# Design review: a nanobody against a Cellulosimicrobium STAS domain-containing protein

Target sequence: MAHESTPAAHPTDPLHGGLHATADTWELWGEVDYAVVQAAKHRVGTTGGPLHIDASRVTFLDSAGIGLLLIAAGAPAPPTILGCSDYVRDALALAGATDLFLWSTAP

Starting nanobody, numbered sequentially along the chain: QLQLVESGGGLVQAGGSLRLSCTASGSAFIMGWFRQGPGKEREFVASIVFEFGVKYYVDSVKGRFTISRDNAKNTLYLQMNSLKSEDTAVYYCAANEGYTIRNADHWGKGTRVTVSS

Backbone model:
Amino acid sequence: MAHESTPAAHPTDPLHGGLHATADTWELWGEVDYAVVQAAKHRVGTTGGPLHIDASRVTFLDSAGIGLLLIAAGAPAPPTILGCSDYVRDALALAGATDLFLWSTAP
Amino acid sequence: QLQLVESGGGLVQAGGSLRLSCTASGSAFIMGWFRQGPGKEREFVASIVFEFGVKYYVDSVKGRFTISRDNAKNTLYLQMNSLKSEDTAVYYCAANEGYTIRNADHWGKGTRVTVSS
Repeated sequence: MAHESTPAAHPTDPLHGGLHATADTWELWGEVDYAVVQAAKHRVGTTGGPLHIDASRVTFLDSAGIGLLLIAAGAPAPPTILGCSDYVRDALALAGATDLFLWSTAP
Repeated sequence: QLQLVESGGGLVQAGGSLRLSCTASGSAFIMGWFRQGPGKEREFVASIVFEFGVKYYVDSVKGRFTISRDNAKNTLYLQMNSLKSEDTAVYYCAANEGYTIRNADHWGKGTRVTVSS
């Protein structure tokens, strides 16, 4: 599906996607690729894994992006993916990982 | 066949500390600790995902227990501080080559921790 660079519309933004991690939530948007995952590496390692993943604005995942979600699936209880696009769900299904998460239609 | 060997259990007074170790014969994506107290079901204690070192804890041990890994020694640790009588259990090391500790297929034989009041 077509993605938009609208979330990264700032003229100085070097990435077409991103990750913001808090103690219990990962918010993802845009193209979540190797560069995005590497930029978030230290923050992800220090804040711990999420209870909730907001993937509602994700437009693309490569293998690094899928790998990041699989790290979150390491939780002792399934994290909840909030408001994801059909693309995100389809990408996880191709990776055989949909059963590792709970799914919610509303962010 | 991934093999896991725990050590470090023993008898300790409440408020004391112990450090458990688990040596693995190979790599896993995620490793962790479970425990089974007298008359209780086995429960999750802590886990660590190898990638980025993402850690998880059950609420009852947060701030008291620290999970860590020594990559060079292929050894998982559980540092247990401020021990309480309810921490008395057999502690098991667990691992999964897949992505979640919930379905771990590899288990150690356990190491006994007894916390006396």

Every structure and every effect on binding described here comes from computation, not experiment.

## The contacts around target L70 and I71

Round 1 makes the binder mutation F29Y. Benchmarked against the starting design, the variant ranks higher for predicted binding. F29 rests against target I71, whereas Y29 only grazes target L70 and I71, so the contacts do not explain the gain. This variant becomes the parent, the best design so far, on which further mutations are made.

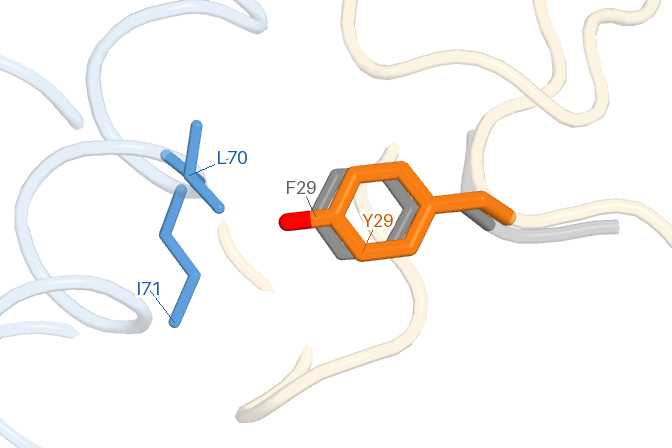
F29Y beside target L70 and I71, with the old side chain in gray, the new one in orange and target residues in blue. Each close-up shows one of several predicted models, with close polar atoms joined by dashes; only those that persist from model to model count as bonds in the text.

Round 2 combines Y29T, F52D and Y56H. In terms of predicted binding, they make the binder far inferior to the parent, which is kept. In the parent, F52 lies against target V37, K41 and I71, and Y56 hydrogen-bonds to the target backbone at I71 and A72. The variant cannot be placed reliably. A carboxylate on a largely nonpolar patch and a shorter ring at 56 are both plausible liabilities.

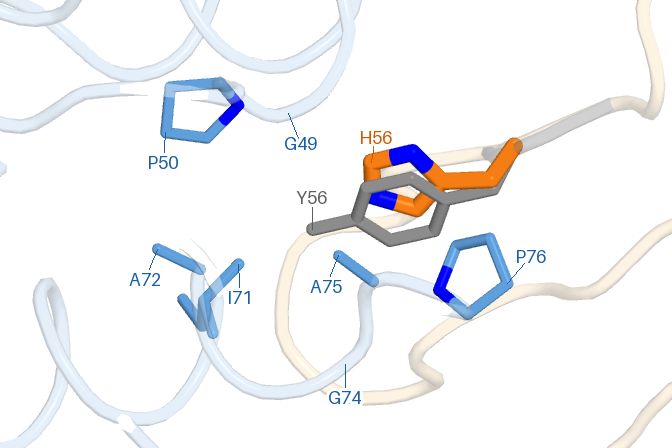
Y56H laid onto the parent's pose, near target G49, I71, A72 and G74 to P76.

## The edge around target A73, P76 and L100

Round 3 tries T100I alone. With it in place, predicted binding falls, and the parent stays. Binder T100 brushes target A73, G74, A75 and L100, while isoleucine settles more firmly against A73 and L100. However, binder Y99 loses target L100 and binder V54 loses target G48, which may outweigh the local gain in this background.

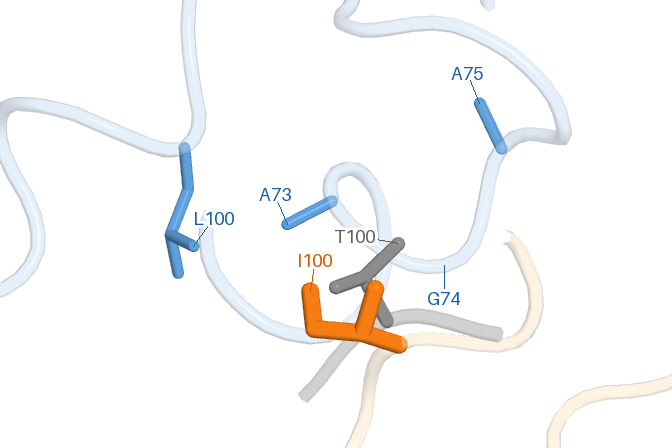
Binder T100I with target A73, G74, A75 and L100.

Round 4 brings Y29V, S47M and Y99F. Put simply, this binder is expected to stick much less tightly, and it is dropped. In the parent, Y29 and S47 make only glancing contacts, while Y99 leans on target L70 and L100. No dependable model of the new complex emerges, so the loss cannot be traced to a particular contact or mutation.

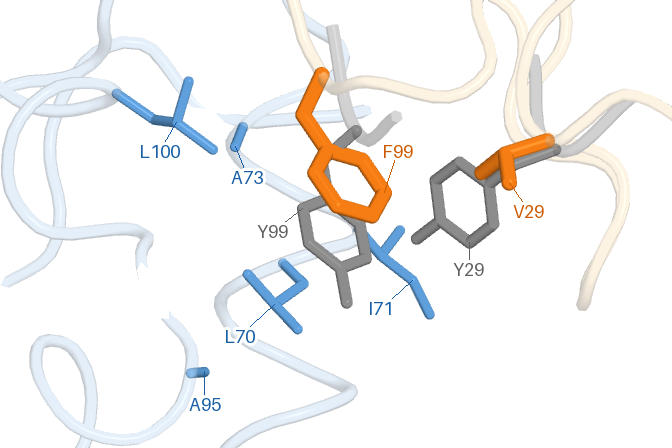
Y99F and Y29V laid onto the parent's pose, near target L70, I71 and L100.

Round 5 tests R102F. Against the parent, it ranks lower for predicted binding and is set aside. Binder R102 hydrogen-bonds to the target backbone at A73, A75, A77 and L100, and lies along P76 to P78. Phenylalanine has no side-chain donors and keeps only target P76, apparently too little compensation in this parent.

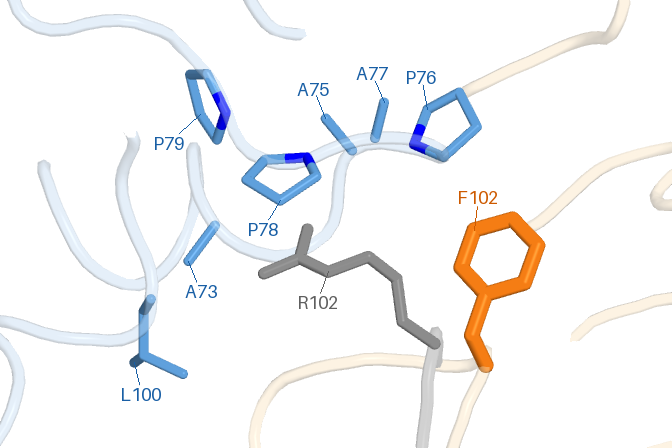
R102F with target A73, A75 to P79 and L100.

Round 6 pairs F52Q with R102L. For computed binding, the pair leaves the binder far inferior to the parent, and neither is kept. Binder Q52 retains target I71 but gives up V37 and K41, and binder E51 loses I71. Binder L102 touches only target P76, without arginine's hydrogen bonds. Thinning two separate parts of the interface probably accounts for the size of the drop.

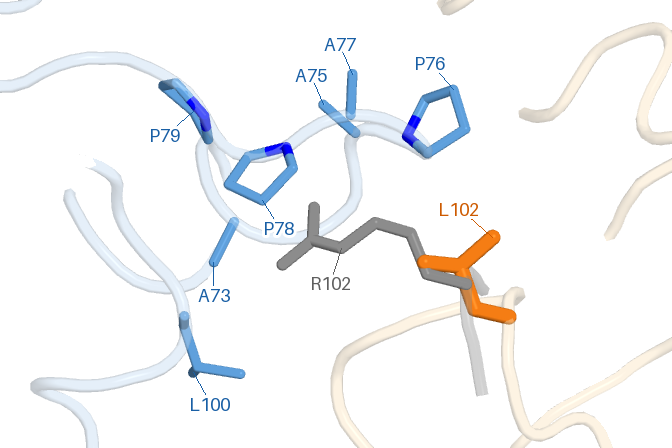
R102L with target A73, A75 to P79 and L100.

## The surfaces at target G45, L70 and G74

Round 7 introduces G53H and Y99L. With both in place, predicted binding stays about level, and the parent is retained. Binder H53 skims target G45 as the glycine does, and L99 keeps tyrosine's contacts with target L70 and L100. Binder Y56 gains target P50 but loses its hydrogen bond to I71, and binder V54 loses target G48. The result suggests that leucine can supply the nonpolar contact at 99.

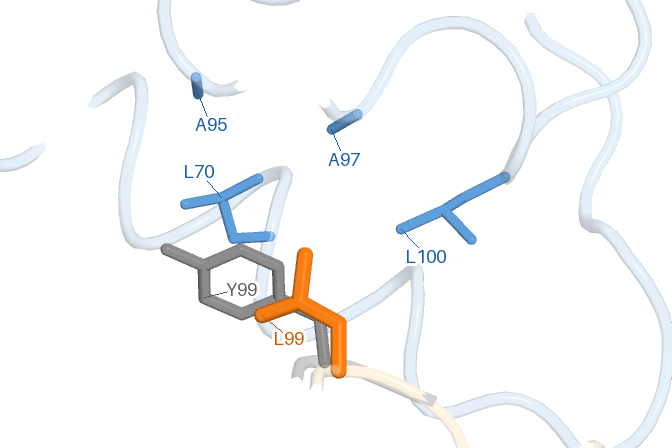
Y99L with target L70, A95, A97 and L100.

Round 8 makes I30R and S47R. The binder is predicted to stick far less tightly, so both are discarded. Binder R47 turns a faint contact with target G74 into packing and hydrogen-bonds to the G74 and A75 backbone, while R30 loosens isoleucine's contact with G74. Among other shifts, binder Y56 loses its hydrogen bond to target A72, and binder R102 comes off target P76. The new bonds seem to come at the expense of established contacts.

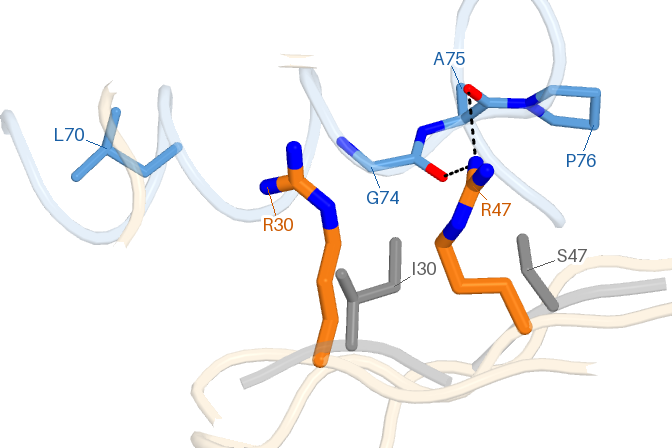
S47R and I30R with target L70, G74, A75 and P76.

## The flanks at target K41 and P76

Round 9 combines I30T, F50L and R102F. Benchmarked against the parent, the variant ranks higher for predicted binding, and all three carry forward. Binder T30 gives up target G74, and position 50 has no stable contact before or after. F102 trades arginine's hydrogen bonds for packing against target A75 and P76.

Elsewhere, binder E51 moves from target I71 into a salt bridge with target K41, binder Y99 gains I71, and binder V54 loses G48. Since R102F alone is unfavorable, I30T, F50L or both must matter, perhaps by changing how the binder sits.

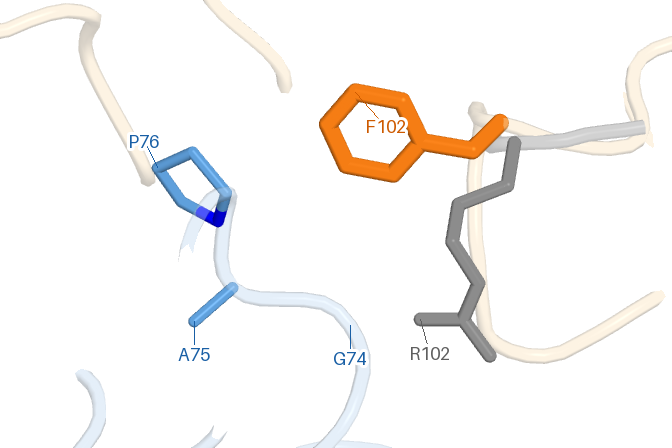
R102F near target G74, A75 and P76, with the old binder laid onto the new pose.

Round 10 tries E51L and F102Y. In terms of modelled binding, the result is far inferior to the parent, which stands. Binder L51 lies against target I71 and cannot form the K41 salt bridge. Binder Y102 covers target P76 to P78 instead of A75 and P76. Binder K55 gains a backbone hydrogen bond with target G49, but Y56 loses its bond to target I71, and Y99 its packing there. The missing charge pair is a likely contributor, though it is not tested alone.

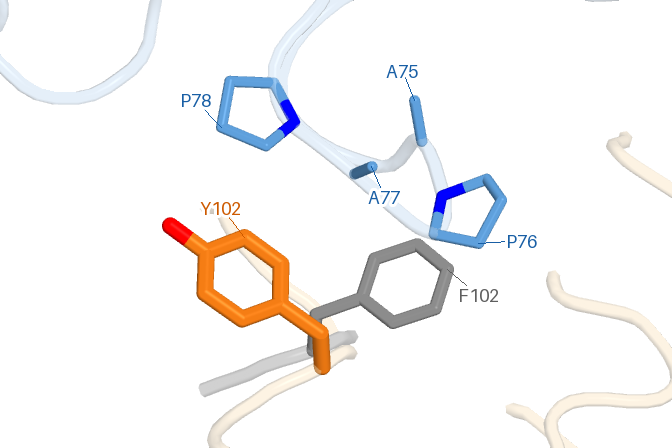
F102Y near target A75 to P78, with the old binder laid onto the new pose.

## The patch formed by target V37, K41 and V44

Round 11 makes F52Y and V54N. With these in place, predicted binding falls steeply, and the parent is unchanged. Its F52 covers target V37, K41 and I71, and its V54 meets target V44 and I71. The variant has no trustworthy placement. Both mutations add polar groups, which may be costly to bury against these hydrocarbon surfaces.

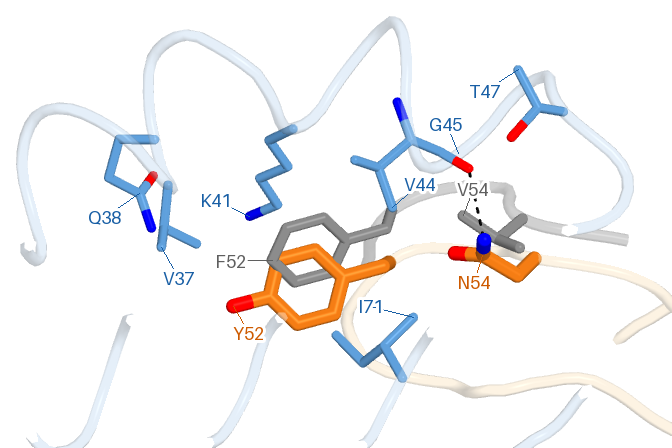
F52Y and V54N with target V37, K41, V44 and I71.

Round 12 brings E51K, K55S and Y99H. In short, the binder is expected to hold on much less tightly, and none is kept. In the parent, E51 pairs with target K41, Y99 covers target L70 and I71, and K55 has no lasting contact. The variant's binding geometry is uncertain, but a lysine facing target K41 could be repelled, and histidine offers less nonpolar surface than tyrosine.

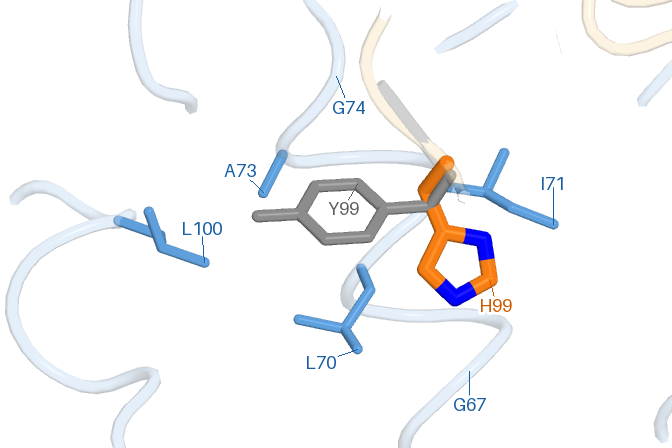
Y99H laid onto the parent's pose, near target G67, L70, I71 and L100.

## The helix end at target A73 and G74

Round 13 pairs T100I with D105R. Compared with the parent, the variant ranks higher for predicted binding and replaces it. Binder T100 only grazes target G74, whereas I100 sits against A73 and G74. Position 105 makes no stable target contact as either residue. Given round 3, the gain may depend on D105R or on the mutations inherited from round 9.

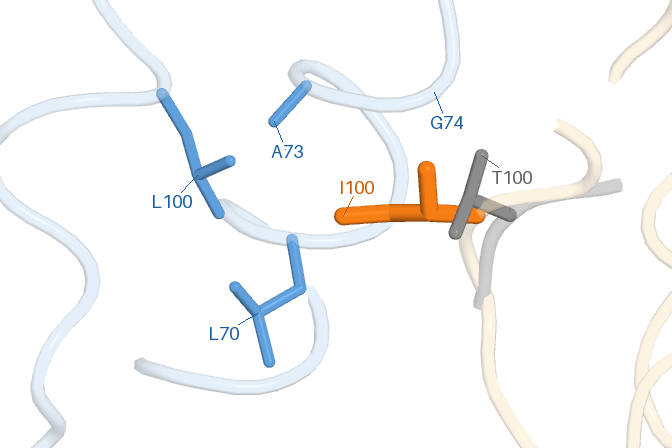
Binder T100I with target L70, A73, G74 and L100.

Round 14 tests Y56L and F102Y. For predicted binding, they make the binder far inferior to the parent and are dropped. Binder Y56 spreads its ring across target G49, G74, A75 and P76 while hydrogen-bonding to the I71 and A72 backbone, and binder F102 adjoins target A75 and P76. The variant yields no reliable pose. Leucine lacks both ring and hydroxyl, but F102Y also features in round 10 and may share the blame.

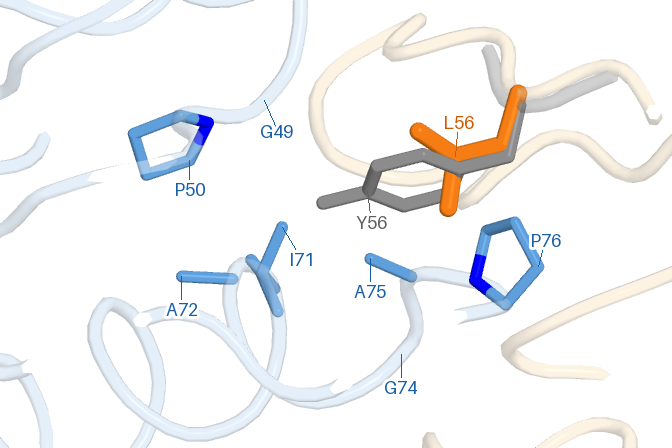
Y56L laid onto the parent's pose, near target G49, I71, A72 and G74 to P76.

## Between target V44, G49 and I71

Round 15 makes the single mutation V54Y. With it in place, computed binding falls sharply, so valine stays. Binder V54 fits against target V44 and I71, while the tyrosine variant cannot be positioned with confidence. The loss belongs to this one mutation, and the simplest inference is that the site lacks room for a large ring.

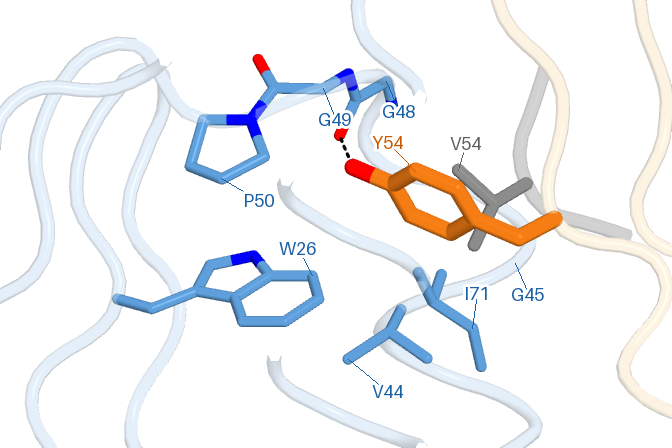
V54Y with target W26, V44, G48, G49 and I71.

Round 16 combines F52A and V54K. Put simply, the binder is predicted to stick far less tightly, and the parent remains. No convincing complex is available to inspect. Alanine removes the ring that covers target V37, K41 and I71, and lysine brings a charge to where valine meets target V44 and I71. Either could undermine this nonpolar patch.

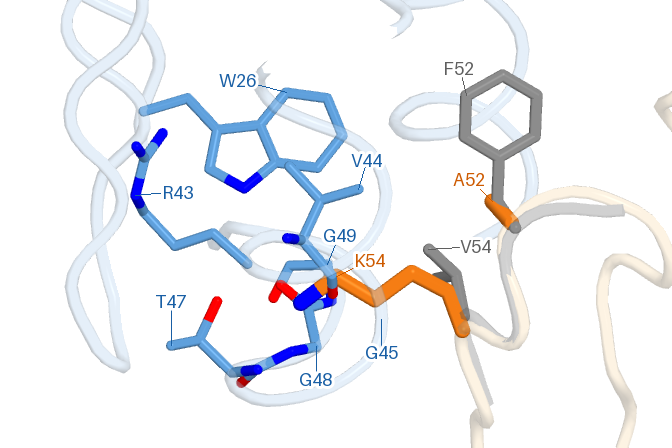
V54K and F52A laid onto the parent's pose, near target W26, R43, V44 and G48.

Round 17 tries V54L and Y56F. Benchmarked against the parent, the variant ranks far lower for predicted binding and is not kept. Binder L54 retains target V44 but exchanges I71 for G48 and G49, and binder Y99 loses target G67. Binder F56 preserves the ring's packing but, without a hydroxyl, forfeits the hydrogen bonds to target I71 and A72. That points to the hydroxyl, although extra bulk at 54 may also count.

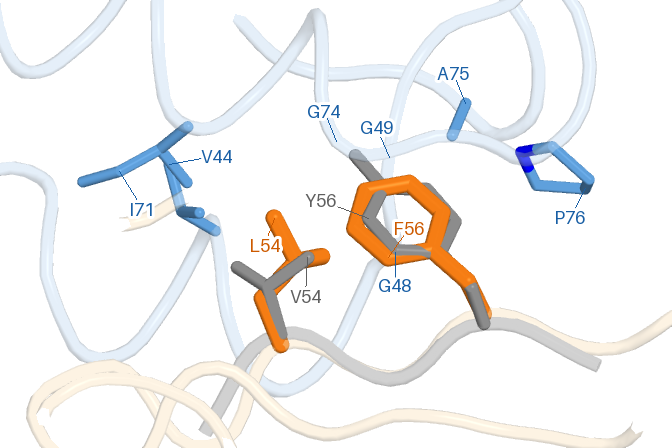
Y56F and V54L with target V44, G48, G49, I71 and G74 to P76.

## The helix face from target G67 to G74

Round 18 makes E51Q, Y99V and I100L. In terms of expected binding, the variant is far inferior to the parent, which is kept. Binder Q51 reduces the salt bridge with target K41 to a hydrogen bond. Binder V99 holds target L70 and I71 but no longer reaches G67. The binder's new leucine at 100 leaves target A73 and G74 for the target's own L100. Any of these shifts could contribute.

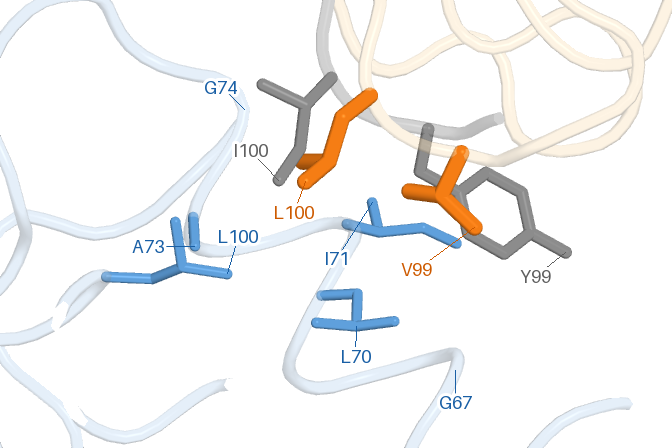
Binder Y99V and I100L with target G67, L70, I71, A73, G74 and L100.

## The whole interface

The best design is the round 13 variant, carrying F29Y, I30T, F50L, T100I, R102F and D105R. Its predicted binding is far better than the starting nanobody's, and its interface is modelled with confidence.

Final sequence: QLQLVESGGGLVQAGGSLRLSCTASGSAYTMGWFRQGPGKEREFVASIVLEFGVKYYVDSVKGRFTISRDNAKNTLYLQMNSLKSEDTAVYYCAANEGYIIFNARHWGKGTRVTVSS

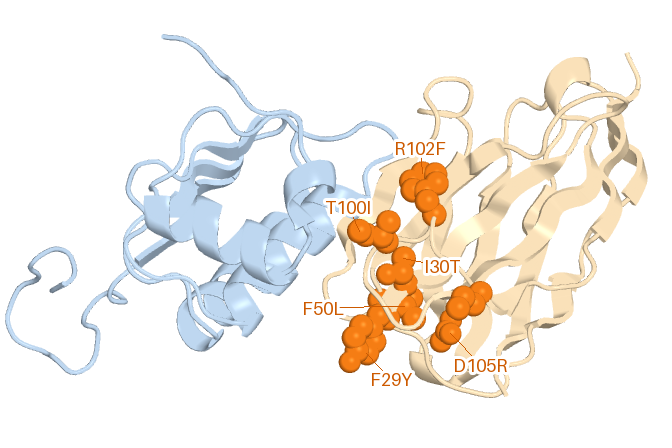
The final complex, with the target in pale blue, the binder in pale orange and side chains that differ from the start as orange spheres.

The predictions favor nonpolar cover centered on target I71, which binder V49, F52, V54 and Y99 all contact. They prefer phenylalanine at 52, reaching target V37 and K41, and a compact valine at 54, against target V44. Position 99 appears to need a sizable hydrophobic group on target L70, though not necessarily a ring.

Two polar anchors accompany that core: a tyrosine at binder 56, hydrogen-bonded to the target backbone at I71 and A72, and a glutamate at binder 51, paired with target K41. At the edge, binder I100 covers target A73 and G74, while binder F102 and F44 meet target P76. T100I and R102F are each unfavorable when tried alone, so they are best carried with their companion mutations, even those that make no stable target contact.

The predictions argue against a large ring at 54, polar or charged replacements at 52 and 54, loss of the hydroxyl at 56 or the negative charge at 51, and arginines at 30 and 47. Only the first of these warnings rests on an isolated mutation; the others are inferred from combinations.